Client: The target is Regulator of G-protein signaling 1-like, from Octopus. Which surface does the antibody cover?

Consultant: It covers a patch formed where the two ends of the chain meet: an early helix with the loop leading into it, and the closing helix with its tail. The patch mixes greasy side chains with charged ones. Every structure here is a computer model, and every verdict on binding comes from a predicted score of the interface, not from a measurement.

Client: These are the sequences, with each antibody chain numbered straight along from its first residue.
Target: MANPKSWGQSFEFLIRSEDGVKLFKQYLKSQFCDENLDFWLAVENFRDNVDDDELAKQAGIIVKTYVSKKATRAVNLKAPNRERTVKAVEANAHRNVFDDAQKEIYDFMQRDPYVRFLKSEQYANACA
Starting antibody, heavy then light chain: VH: EVQLVQSGPELKKPGASVKVSCKASGYDFTNDFINWVRQAPGQGLEWMGWIYVAISKPTYADDFKGRFVFSLDTSVSTAYLQISSLKAEDTAVYYCERVIPGVNWGQGTLVTVSS VL: DIQVTQSPSSLSASVGDRVTITCITSTDIGNELNWYQQKPGKVPKLLISGADYLEPGVPSRFSGSGSGTDFTLTISSLQPEDVATYYCLQLYSVPETFGQGTKVEIK

Folding the sequences together gives this model.
């Protein structure tokens, strides 16, 4: 049985829990802002599961979807890191190319929507 | 400074009741959990459950469903553990612990149940 | 319920020795394991959260490692003030489960 209390102790516990991520995503969808979580998860998958010969293609998809100024689901990434990330992908889409962007988005989520999630009815109902 | 201050030691007879208090200060009591942990003499730590302060909702480990009741008085930032129908095997130190954002323990309350 | 098997149950070591305590969980709990220290006659104290995060004020000779099912607490150079019983806690699922404890003594 899931332990939602632990998700309140650490954002790491929330985001590393399958059940925690599912609930957090439901909350973010209700707030119309789940793109940051989806980006974070996409980078996890890119780092851990994408074959070397697919990195350039998959990195391009991530940039088009989440990172570029014209992205369809642009994330809350500051301009300097966005620009560095786009240029790094253009130069060489290595396995760690999104790590700095991912950390910034992690920190954003921990600071802002995570705090609001812990005060939400969704979280309270899960702890009931 | 965050503090959890528990009520003093209790000596009780079997069949009696006890209410242990855990007064919190130095943080936002209303947006947190209070864990309760038991330690019988010479034994390890045993998770009893928690109360989610925001909605006054207790969760109990199976062995603590029934005679053990968690409650709150938010007007004085205090959590309570009440044990009814005390048995000799309830003799233990009872700790309260808060968990968000940092972990702090109360000093413990020894409850002794003896004929 | 997730079982947590902590080993050894007790150990005796000399000052300066490296001490290793392990916790094995019956199922994958990711990194949701905390380590607590309880000195004789004192309340438990959180040393390490999330398997490897050293809590503020805890001496750097303490470290934690592991994920999934196998977790380790290490004291790199045992000191006299480290005499205590050490507990791990899985907090991945309800009920939360403490290990049985490891009593550490000085020879």
């Amino acid at each position: 049985m899931a332990n939602p209390k632990s998700w309140g102790q650490s954002f790491e516990f929330l985001i590393r829990s399958e059940d925690g991520v599912k609930l957090f995503k439901q909350y973010l969808k209700s707030q119309f802002c789940d793109e940051n979580l989806d980006f974070w998860l996409a980078v996890e998958n890119f780092r851990d599961n994408v074959d070397d010969d697919e990195l350039a293609k998959q990195a391009g998809i991530i940039v088009k979807t989440y990172v570029s100024k014209k992205a369809t689901r642009a994330v809350n990434l500051k301009a300097p890191n966005r620009e560095r990330t786009v240029k790094a992908v253009e130069a060489n889409a290595h396995r760690n190319v999104f790590d700095d962007a991912q950390k910034e988005i992690y920190d954003f989520m921990q600071r802002d929507p995570y705090v609001r999630f812990l005060k939400s009815e969704q979280y309270a109902n899960a702890c009931a | 400074e965050v503090q959890l201050v528990q009520s003093g030691p209790e000596l009780k007879k079997p069949g009696a009741s006890v209410k242990v208090s855990c007064k919190a200060s130095g943080y936002d009591f209303t947006n947190d959990f209070i864990n309760w942990v038991r330690q019988a003499p010479g034994q390890g730590l045993e998770w009893m459950g928690w109360i989610y302060v925001a909605i006054s909702k207790p969760t109990y480990a199976d062995d603590f469903k029934g005679r053990f009741v968690f409650s709150l008085d938010t007007s004085v930032s205090t959590a309570y553990l009440q044990i009814s129908s005390l048995k000799a095997e309830d003799t233990a130190v009872y700790y309260c612990e808060r968990v968000i954002p940092g972990v702090n323990w109360g000093q413990g309350t020894l409850v002794t149940v003896s004929s | 319920d997730i079982q947590v098997t902590q080993s050894p149950s007790s150990l005796s070591a000399s000052v300066g020795d490296r001490v290793t305590i392990t916790c094995i969980t019956s199922t994958d709990i990711g990194n949701e394991l905390n380590w607590y220290q309880q000195k004789p006659g004192k309340v438990p104290k959180l040393l390490i959260s999330g398997a490897d995060y050293l809590e503020p004020g805890v001496p750097s000779r303490f470290s934690g490692s592991g994920s999934g099912t196998d977790f380790t607490l290490t004291i790199s150079s045992l000191q006299p003030e480290d005499v205590a019983t050490y507990y791990c806690l899985q907090l991945y699922s309800v009920p939360e489960t403490f290990g049985q404890g490891t009593k550490v003594e000085i020879k």
The first variant has a single mutation in CDR-H1: arginine in place of H:Asn35. How does it do?

Consultant: Predicted affinity is lower than for the starting design, which remains the running best. H:Asn35 only grazes the target's Lys5. With arginine there, the model finds no placement it can trust, so new contacts can't be read. Arginine is longer and shares lysine's positive charge, so crowding or repulsion is a reasonable inference.

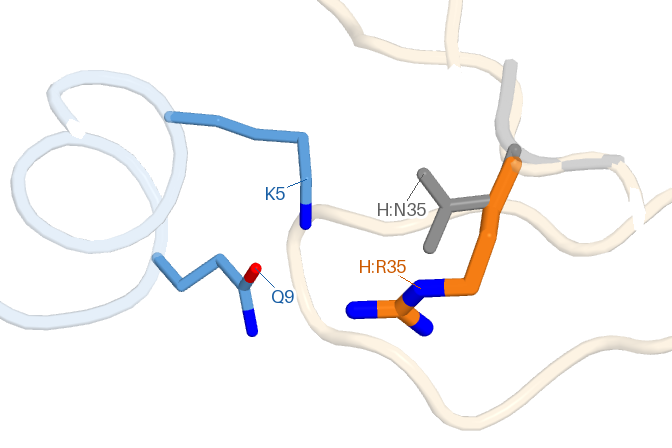
Arginine in place of H:Asn35, laid onto the earlier design's pose, with the old side chain gray, the new one orange and the target's Lys5 and Gln9 blue. The close-ups each come from a single predicted structure, whose polar contacts are dashed; the text goes by what most predictions agree on, which may be fewer bonds.

Client: Next, a pair: valine in place of H:Tyr52 in CDR-H2, and glycine in place of L:Val94 in CDR-L3.

Consultant: This variant comes out behind in the prediction, and neither mutation is kept. H:Tyr52 lies against the target's Tyr123, Ala124 and Cys127. L:Val94 rests on Asn3 and pairs backbone to backbone with Met1. The variant has no reliable pose. Both replacements are smaller, so lost packing probably matters, though the two effects can't be separated.

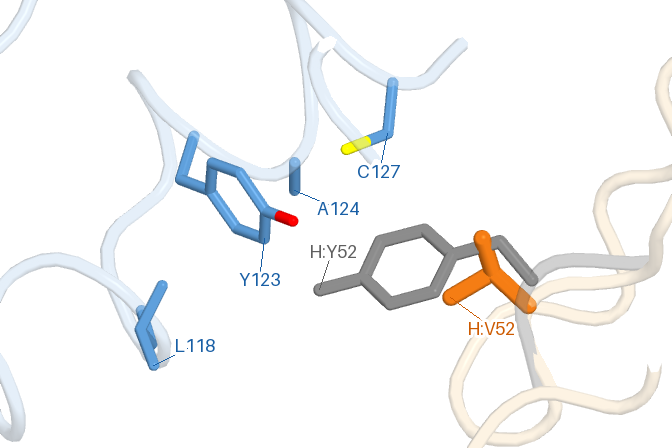
Valine in place of H:Tyr52, laid onto the earlier design's pose, near the target's Leu118, Tyr123, Ala124 and Cys127.

Client: What about three together: valine in place of H:Ile55, histidine in place of L:Tyr92, and aspartate in place of L:Glu96?

Consultant: The set is expected to reduce affinity, so the starting design still leads. H:Ile55, in CDR-H2, packs against the target's Ala128. In CDR-L3, L:Tyr92 brushes Ala2 and Asn3, while L:Glu96 hydrogen-bonds to Asn3 and forms a salt bridge with Lys5. The new contacts are unresolved. Aspartate keeps the negative charge but is shorter, so it may reach Lys5 less well; that is only one possible contributor among three.

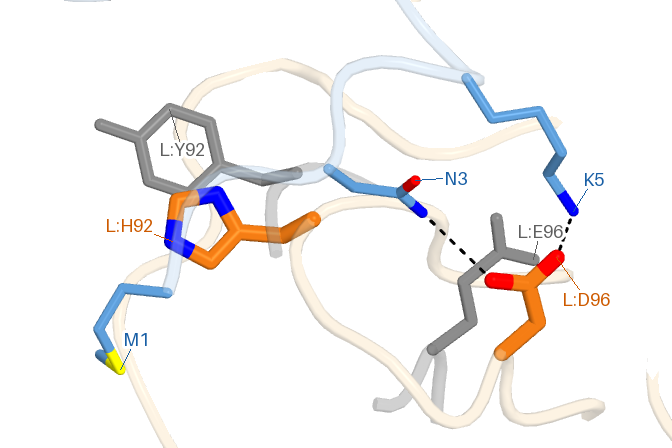
Aspartate in place of L:Glu96 and histidine in place of L:Tyr92, near the target's Met1, Asn3 and Lys5.

Client: Then methionine in place of L:Val94, on its own?

Consultant: Predicted binding is unchanged, and the running best stays as it was. Methionine keeps both of valine's contacts, the backbone pairing with Met1 and the packing on Asn3. Elsewhere, H:Trp50 trades its contact with Asn3 for one with Cys127. Both side chains are nonpolar, which may be why the model treats them as interchangeable.

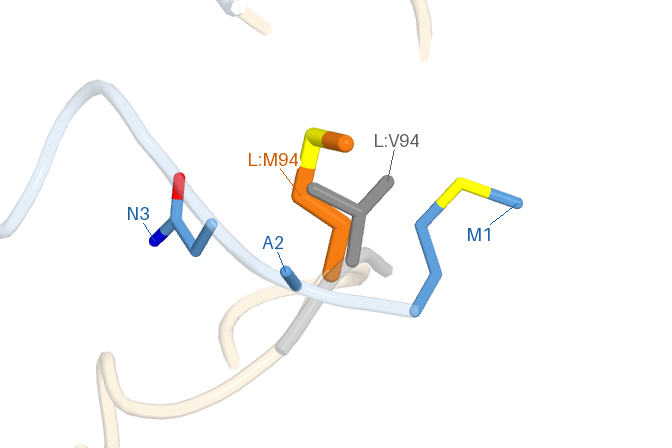
Methionine in place of L:Val94, near the target's Met1, Ala2 and Asn3.

Client: Back in CDR-H1, aspartate in place of H:Asn31 and tryptophan in place of H:Phe33?

Consultant: Computed binding goes down, and neither change is carried forward. H:Asn31 sits at the edge, lightly touching Leu118 and Lys119. H:Phe33 is more central, packed on the target's Lys5, Tyr123 and Cys127. The model can't place the variant with confidence. Tryptophan is bulkier than phenylalanine and may not fit the same space, but the pair leaves that unproven.

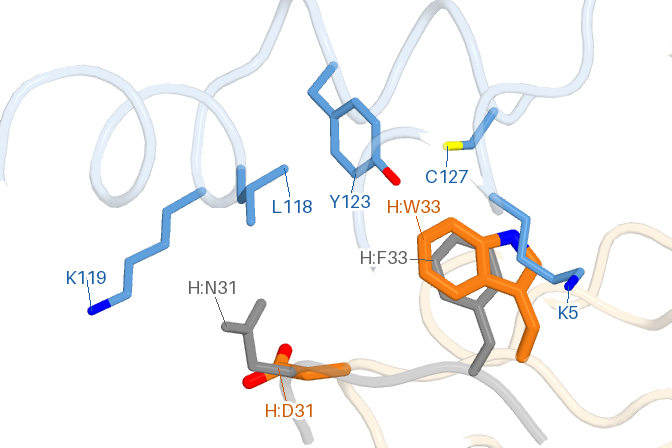
Tryptophan in place of H:Phe33 and aspartate in place of H:Asn31, near the target's Lys5, Leu118, Lys119, Tyr123 and Cys127.

Client: A wider set: glutamine in place of H:Phe33, glutamate in place of H:Asn35, and tyrosine in place of L:Ser93.

Consultant: Predicted binding is reduced, and the starting design holds its place. Glutamine would replace the ring that packs on Lys5, Tyr123 and Cys127. The other two positions make only light contact, H:Asn35 with Lys5 and L:Ser93 with Met1 and Asn3. No dependable pose emerges. Loss of the aromatic ring is a plausible cause. Glutamate's charge is opposite to that of Lys5, yet the set as a whole still falls.

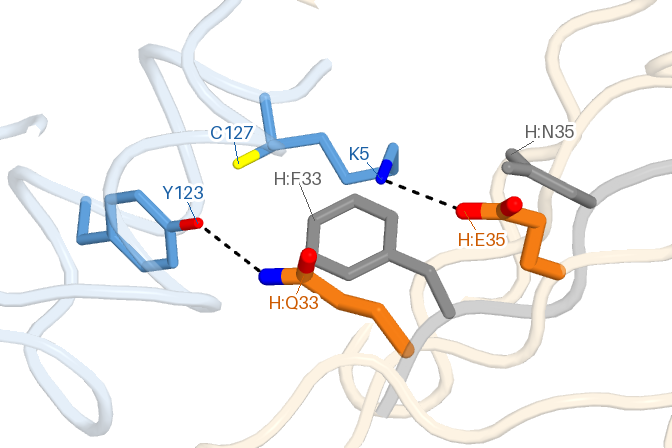
Glutamine in place of H:Phe33 and glutamate in place of H:Asn35, near the target's Lys5, Tyr123 and Cys127.

Client: And tryptophan in place of H:Phe33 again, now with glutamine in place of L:Leu91?

Consultant: It too falls behind the running best in the prediction. L:Leu91, in CDR-L3, packs on the target's Ser6 and Phe13, and its backbone hydrogen-bonds to Asn3 and Ser6. How the new side chains sit is unclear. Glutamine is polar and probably suits Phe13 less well than leucine does, but tryptophan changes at the same time.

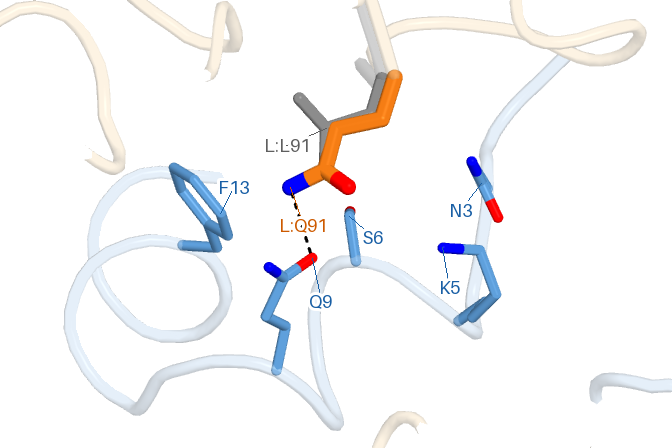
Glutamine in place of L:Leu91, near the target's Asn3, Lys5, Ser6, Gln9 and Phe13.

Client: Does serine in place of L:Tyr92, alone, change anything?

Consultant: Yes, predicted affinity is lower, and tyrosine stays. The contacts don't explain why: L:Tyr92 only skims Ala2 and Asn3, and the variant's own pose is uncertain. What the result does show is that a residue with little target contact can still matter to the prediction.

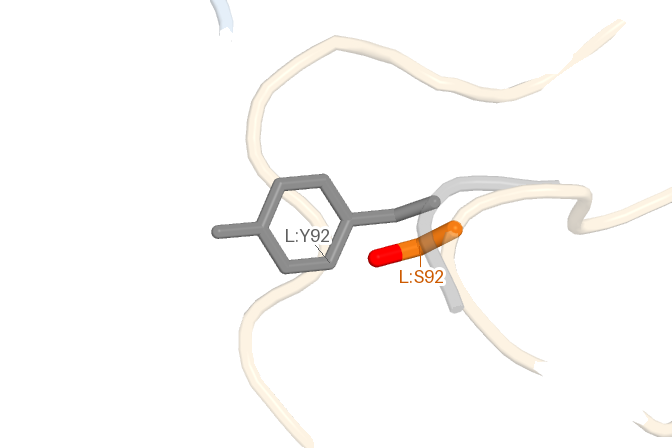
Serine in place of L:Tyr92, with no target residue close enough to be drawn.

Client: Now CDR-L1: isoleucine in place of L:Asn31.

Consultant: Computed binding goes up by a large margin, and this variant becomes the running best. Asparagine merely grazes the target's Glu12 and Phe13. Isoleucine packs on both and also on Arg16, while H:Phe33 gives up its contact with Tyr123. A nonpolar side chain likely suits Phe13 better than a polar one, and because this mutation stands alone, the gain belongs to it.

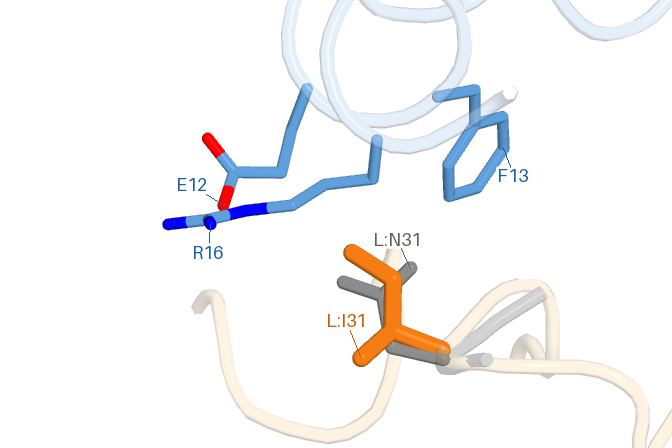
Isoleucine in place of L:Asn31, near the target's Glu12, Phe13 and Arg16.

Client: Building on that, leucine in place of L:Ile31, histidine in place of L:Asn34, and tryptophan in place of L:Tyr92?

Consultant: Predicted binding is reduced, so L:Ile31 is retained. Leucine touches Glu12 and Phe13 only lightly and loses Arg16. Histidine gains a hydrogen bond to Gln9 and packing on Phe13, and tryptophan skims a wider area that includes Arg16 and Ser17. Those gains don't rescue the set. Leucine is as greasy as isoleucine, so shape may count at position 31, though three changes are mixed here.

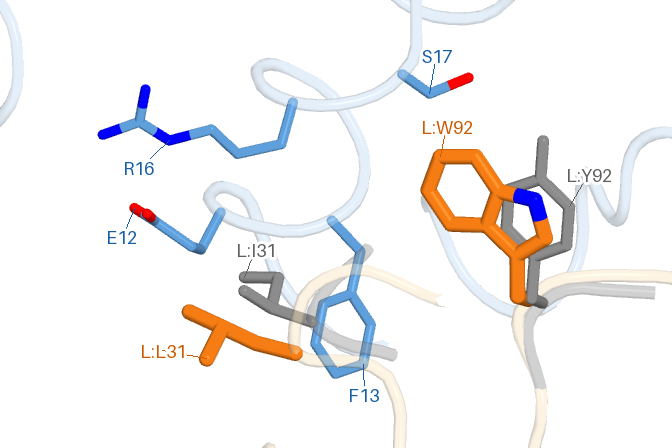
Leucine in place of L:Ile31 and tryptophan in place of L:Tyr92, near the target's Glu12, Phe13, Arg16 and Ser17.

Client: Phenylalanine in place of L:Leu91, with alanine in place of L:Ser93?

Consultant: This variant is expected to reduce affinity sharply, and the running best is untouched. Yet phenylalanine keeps the backbone hydrogen bond to Asn3 and the packing on Ser6 and Phe13, and even adds Gln9. Alanine, like serine, lightly touches Met1 and Asn3. The contacts therefore don't account for so large a drop.

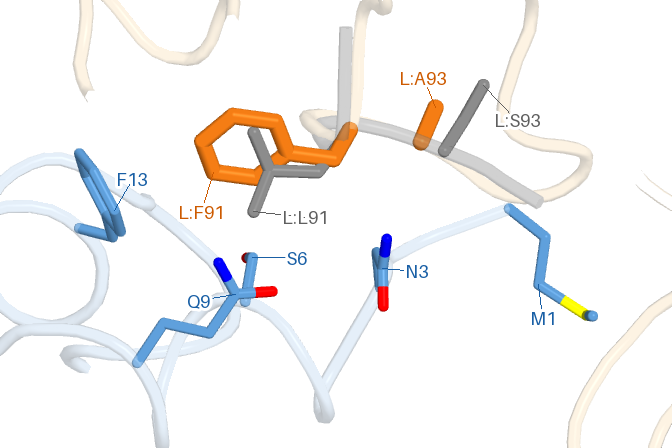
Phenylalanine in place of L:Leu91 and alanine in place of L:Ser93, near the target's Met1, Asn3, Ser6, Gln9 and Phe13.

Client: Would isoleucine in place of L:Leu91, with aspartate in place of L:Ser93, fare differently?

Consultant: No, it also lands far behind in the prediction, and both original residues stay. The model gives no trustworthy arrangement for either new side chain. Aspartate puts a negative charge beside nonpolar Met1, which may be unfavorable, but isoleucine could equally be responsible.

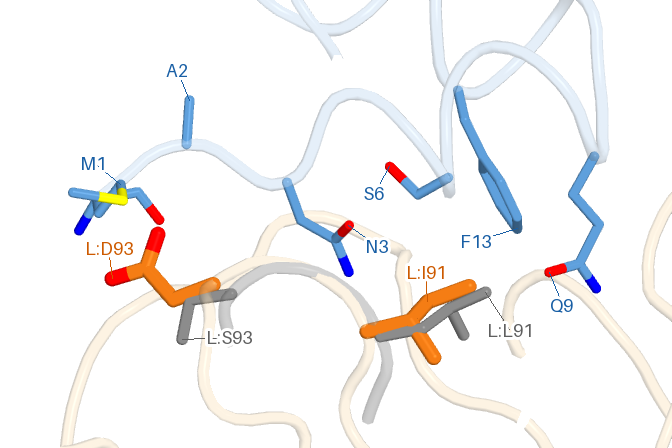
Isoleucine in place of L:Leu91 and aspartate in place of L:Ser93, near the target's Met1, Ala2, Asn3, Ser6, Gln9 and Phe13.

Client: Three more: phenylalanine in place of H:Trp50, serine in place of H:Tyr52, and aspartate in place of L:Glu32.

Consultant: Predicted affinity is much lower, and none of the three is adopted. Phenylalanine keeps Lys5 but loses Asn3. Serine holds no steady contact where tyrosine packed on Ala124 and Cys127. Aspartate still packs on Phe13 but drops glutamate's hydrogen bond to Ser6. New hydrogen bonds from H:Asn35 to Lys5 and from the backbone of L:Leu91 to Ser6 don't compensate. Serine is probably too small to replace tyrosine, but the blame is shared.

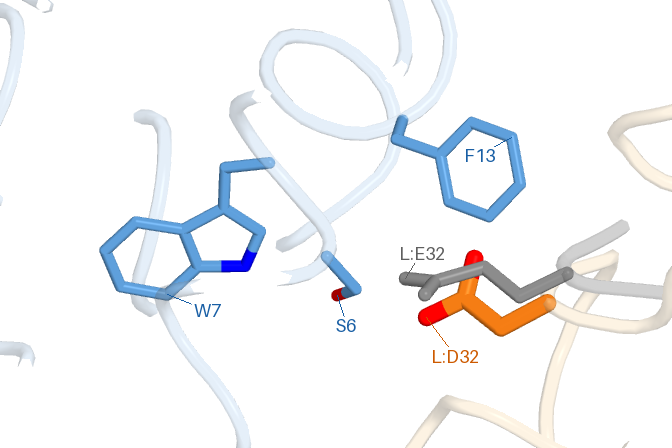
Aspartate in place of L:Glu32, near the target's Ser6, Trp7 and Phe13.

Client: And phenylalanine in place of L:Glu32, together with isoleucine in place of L:Val94?

Consultant: This one comes out ahead in the prediction and is the new running best. Glutamate hydrogen-bonds to Ser6 and packs on Phe13; phenylalanine gives up that bond but packs on Ser6, Phe13, Arg16 and Ser17. Isoleucine repeats valine's contacts with Met1 and Asn3. The broad aromatic ring beside Phe13 is a likely contributor, though the pair was not split.

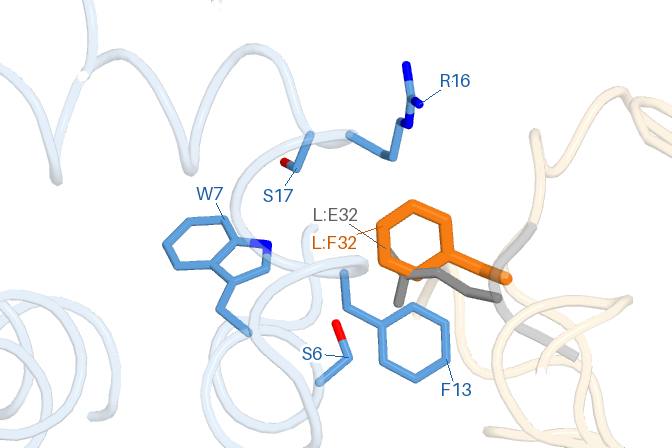
Phenylalanine in place of L:Glu32, near the target's Ser6, Trp7, Phe13, Arg16 and Ser17.

Client: Now a charged set: aspartate in place of H:Asn31, arginine in place of H:Ala54, and aspartate in place of L:Gly30.

Consultant: Predicted binding is improved, and all three mutations are carried forward. H:Ala54 and L:Gly30 have no steady contact beforehand. Arginine's side chain hydrogen-bonds to the backbone of Lys119 and Ser120 and packs on Lys119, while L:Asp30 forms a salt bridge with Arg16. H:Asp31 still only grazes Lys119. Opposite charges at Arg16 plausibly help, but the gain belongs to the set.

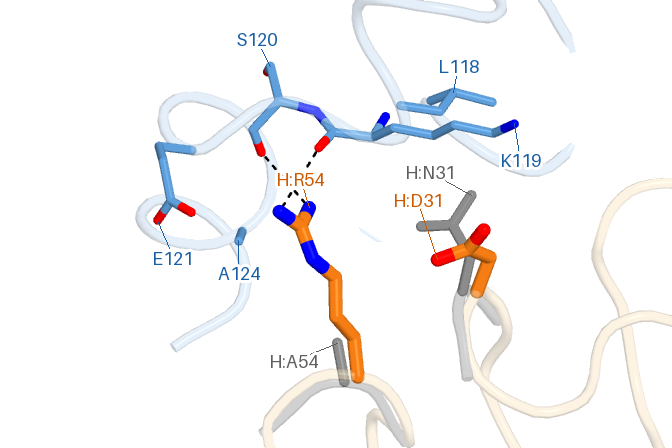
Arginine in place of H:Ala54 and aspartate in place of H:Asn31, near the target's Leu118, Lys119, Ser120, Glu121 and Ala124.

Client: What if leucine goes in place of H:Arg54, glycine in place of L:Asp30, and serine in place of L:Ile94?

Consultant: Computed binding goes down a long way, and the running best keeps all three residues. Leucine barely reaches Ala124 and loses Lys119 and Ser120. Glycine loses the salt bridge with Arg16. Serine only grazes Met1 and Asn3, without the backbone pairing. H:Lys57 gains a hydrogen bond to the backbone of Ala128, which isn't enough. The lost polar and charged contacts fit the drop, but no single change can be blamed.

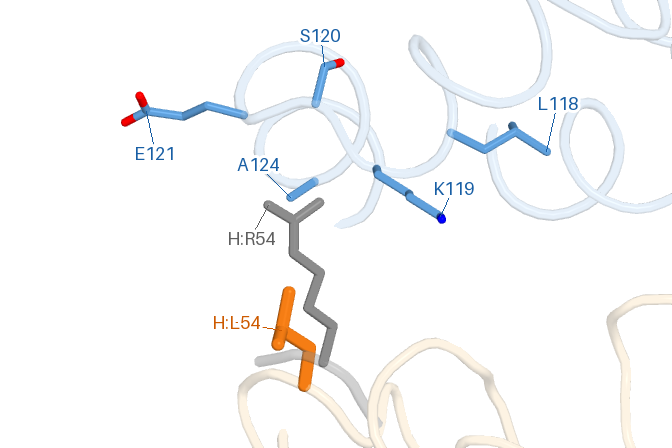
Leucine in place of H:Arg54, near the target's Leu118, Lys119, Ser120, Glu121 and Ala124.

Client: And serine in place of H:Asp31, tyrosine in place of H:Phe33, and phenylalanine in place of H:Ile100 in CDR-H3?

Consultant: It is predicted to bind less well than the running best, which stands. Serine loses the light touch on Lys119. Tyrosine gains a hydrogen bond to Tyr123 but loses Cys127. Phenylalanine keeps Gly8 and swaps Gln9 for Leu118. H:Tyr52 and H:Arg54 each pick up a contact as well. With gains and losses this mixed, the contacts don't settle the cause.

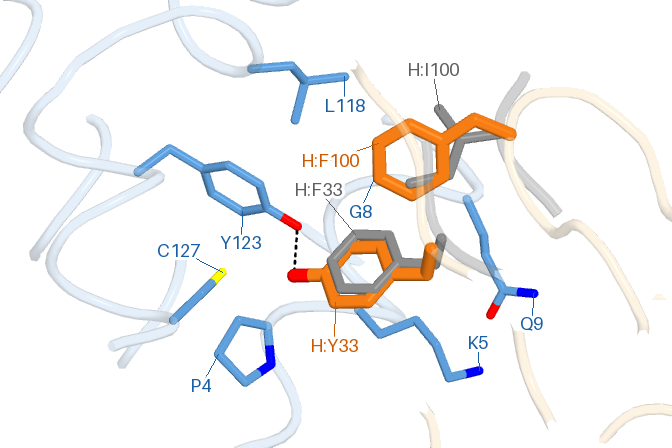
Phenylalanine in place of H:Ile100 and tyrosine in place of H:Phe33, near the target's Pro4, Lys5, Gly8, Gln9, Leu118, Tyr123 and Cys127.

Client: So which design leads overall?

Consultant: The best is the one carrying H:Asp31, H:Arg54, L:Asp30, L:Ile31, L:Phe32 and L:Ile94, with predicted binding far better than the starting design's.
Best design, heavy then light chain: VH: EVQLVQSGPELKKPGASVKVSCKASGYDFTDDFINWVRQAPGQGLEWMGWIYVRISKPTYADDFKGRFVFSLDTSVSTAYLQISSLKAEDTAVYYCERVIPGVNWGQGTLVTVSS VL: DIQVTQSPSSLSASVGDRVTITCITSTDIDIFLNWYQQKPGKVPKLLISGADYLEPGVPSRFSGSGSGTDFTLTISSLQPEDVATYYCLQLYSIPETFGQGTKVEIK

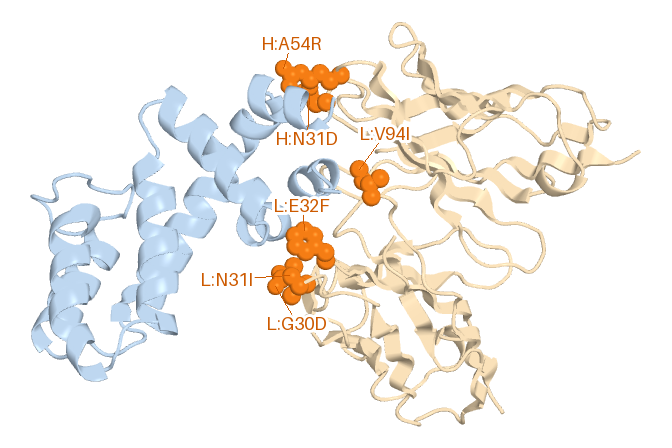
The whole final complex, with the target pale blue, the binder pale orange, and the side chains that differ from the start shown as orange spheres.

Client: What does this target want from a binder?

Consultant: The predictions favor a light chain that meets Phe13 and Arg16 with greasy side chains and one negative charge. Isoleucine at L:31 has the firmest support, since it was tested alone. Phenylalanine at L:32 and aspartate at L:30 each arrived in a winning set, so their own shares are unknown. At L:91, keep leucine: glutamine, phenylalanine and isoleucine all sat in losing variants. L:94 wants a nonpolar side chain; valine and methionine score alike, isoleucine came in with a gain, and the sets with glycine or serine fell. Glutamate at L:96 is worth keeping for Asn3 and Lys5.

On the heavy chain, the predictions favor aromatic residues at H:33, H:50 and H:52, against Lys5 and the closing helix. Phenylalanine is the safest choice at H:33, as the sets with tryptophan, tyrosine or glutamine all lost. Arginine at H:54 offers hydrogen bonds to the backbone near Lys119, again with credit shared.

Avoid arginine at H:35 and serine at L:92, both of which lower predicted binding alone, even though the original residues barely meet the target. Be wary, too, of shrinking H:Tyr52, and of judging a mutation by its contacts alone.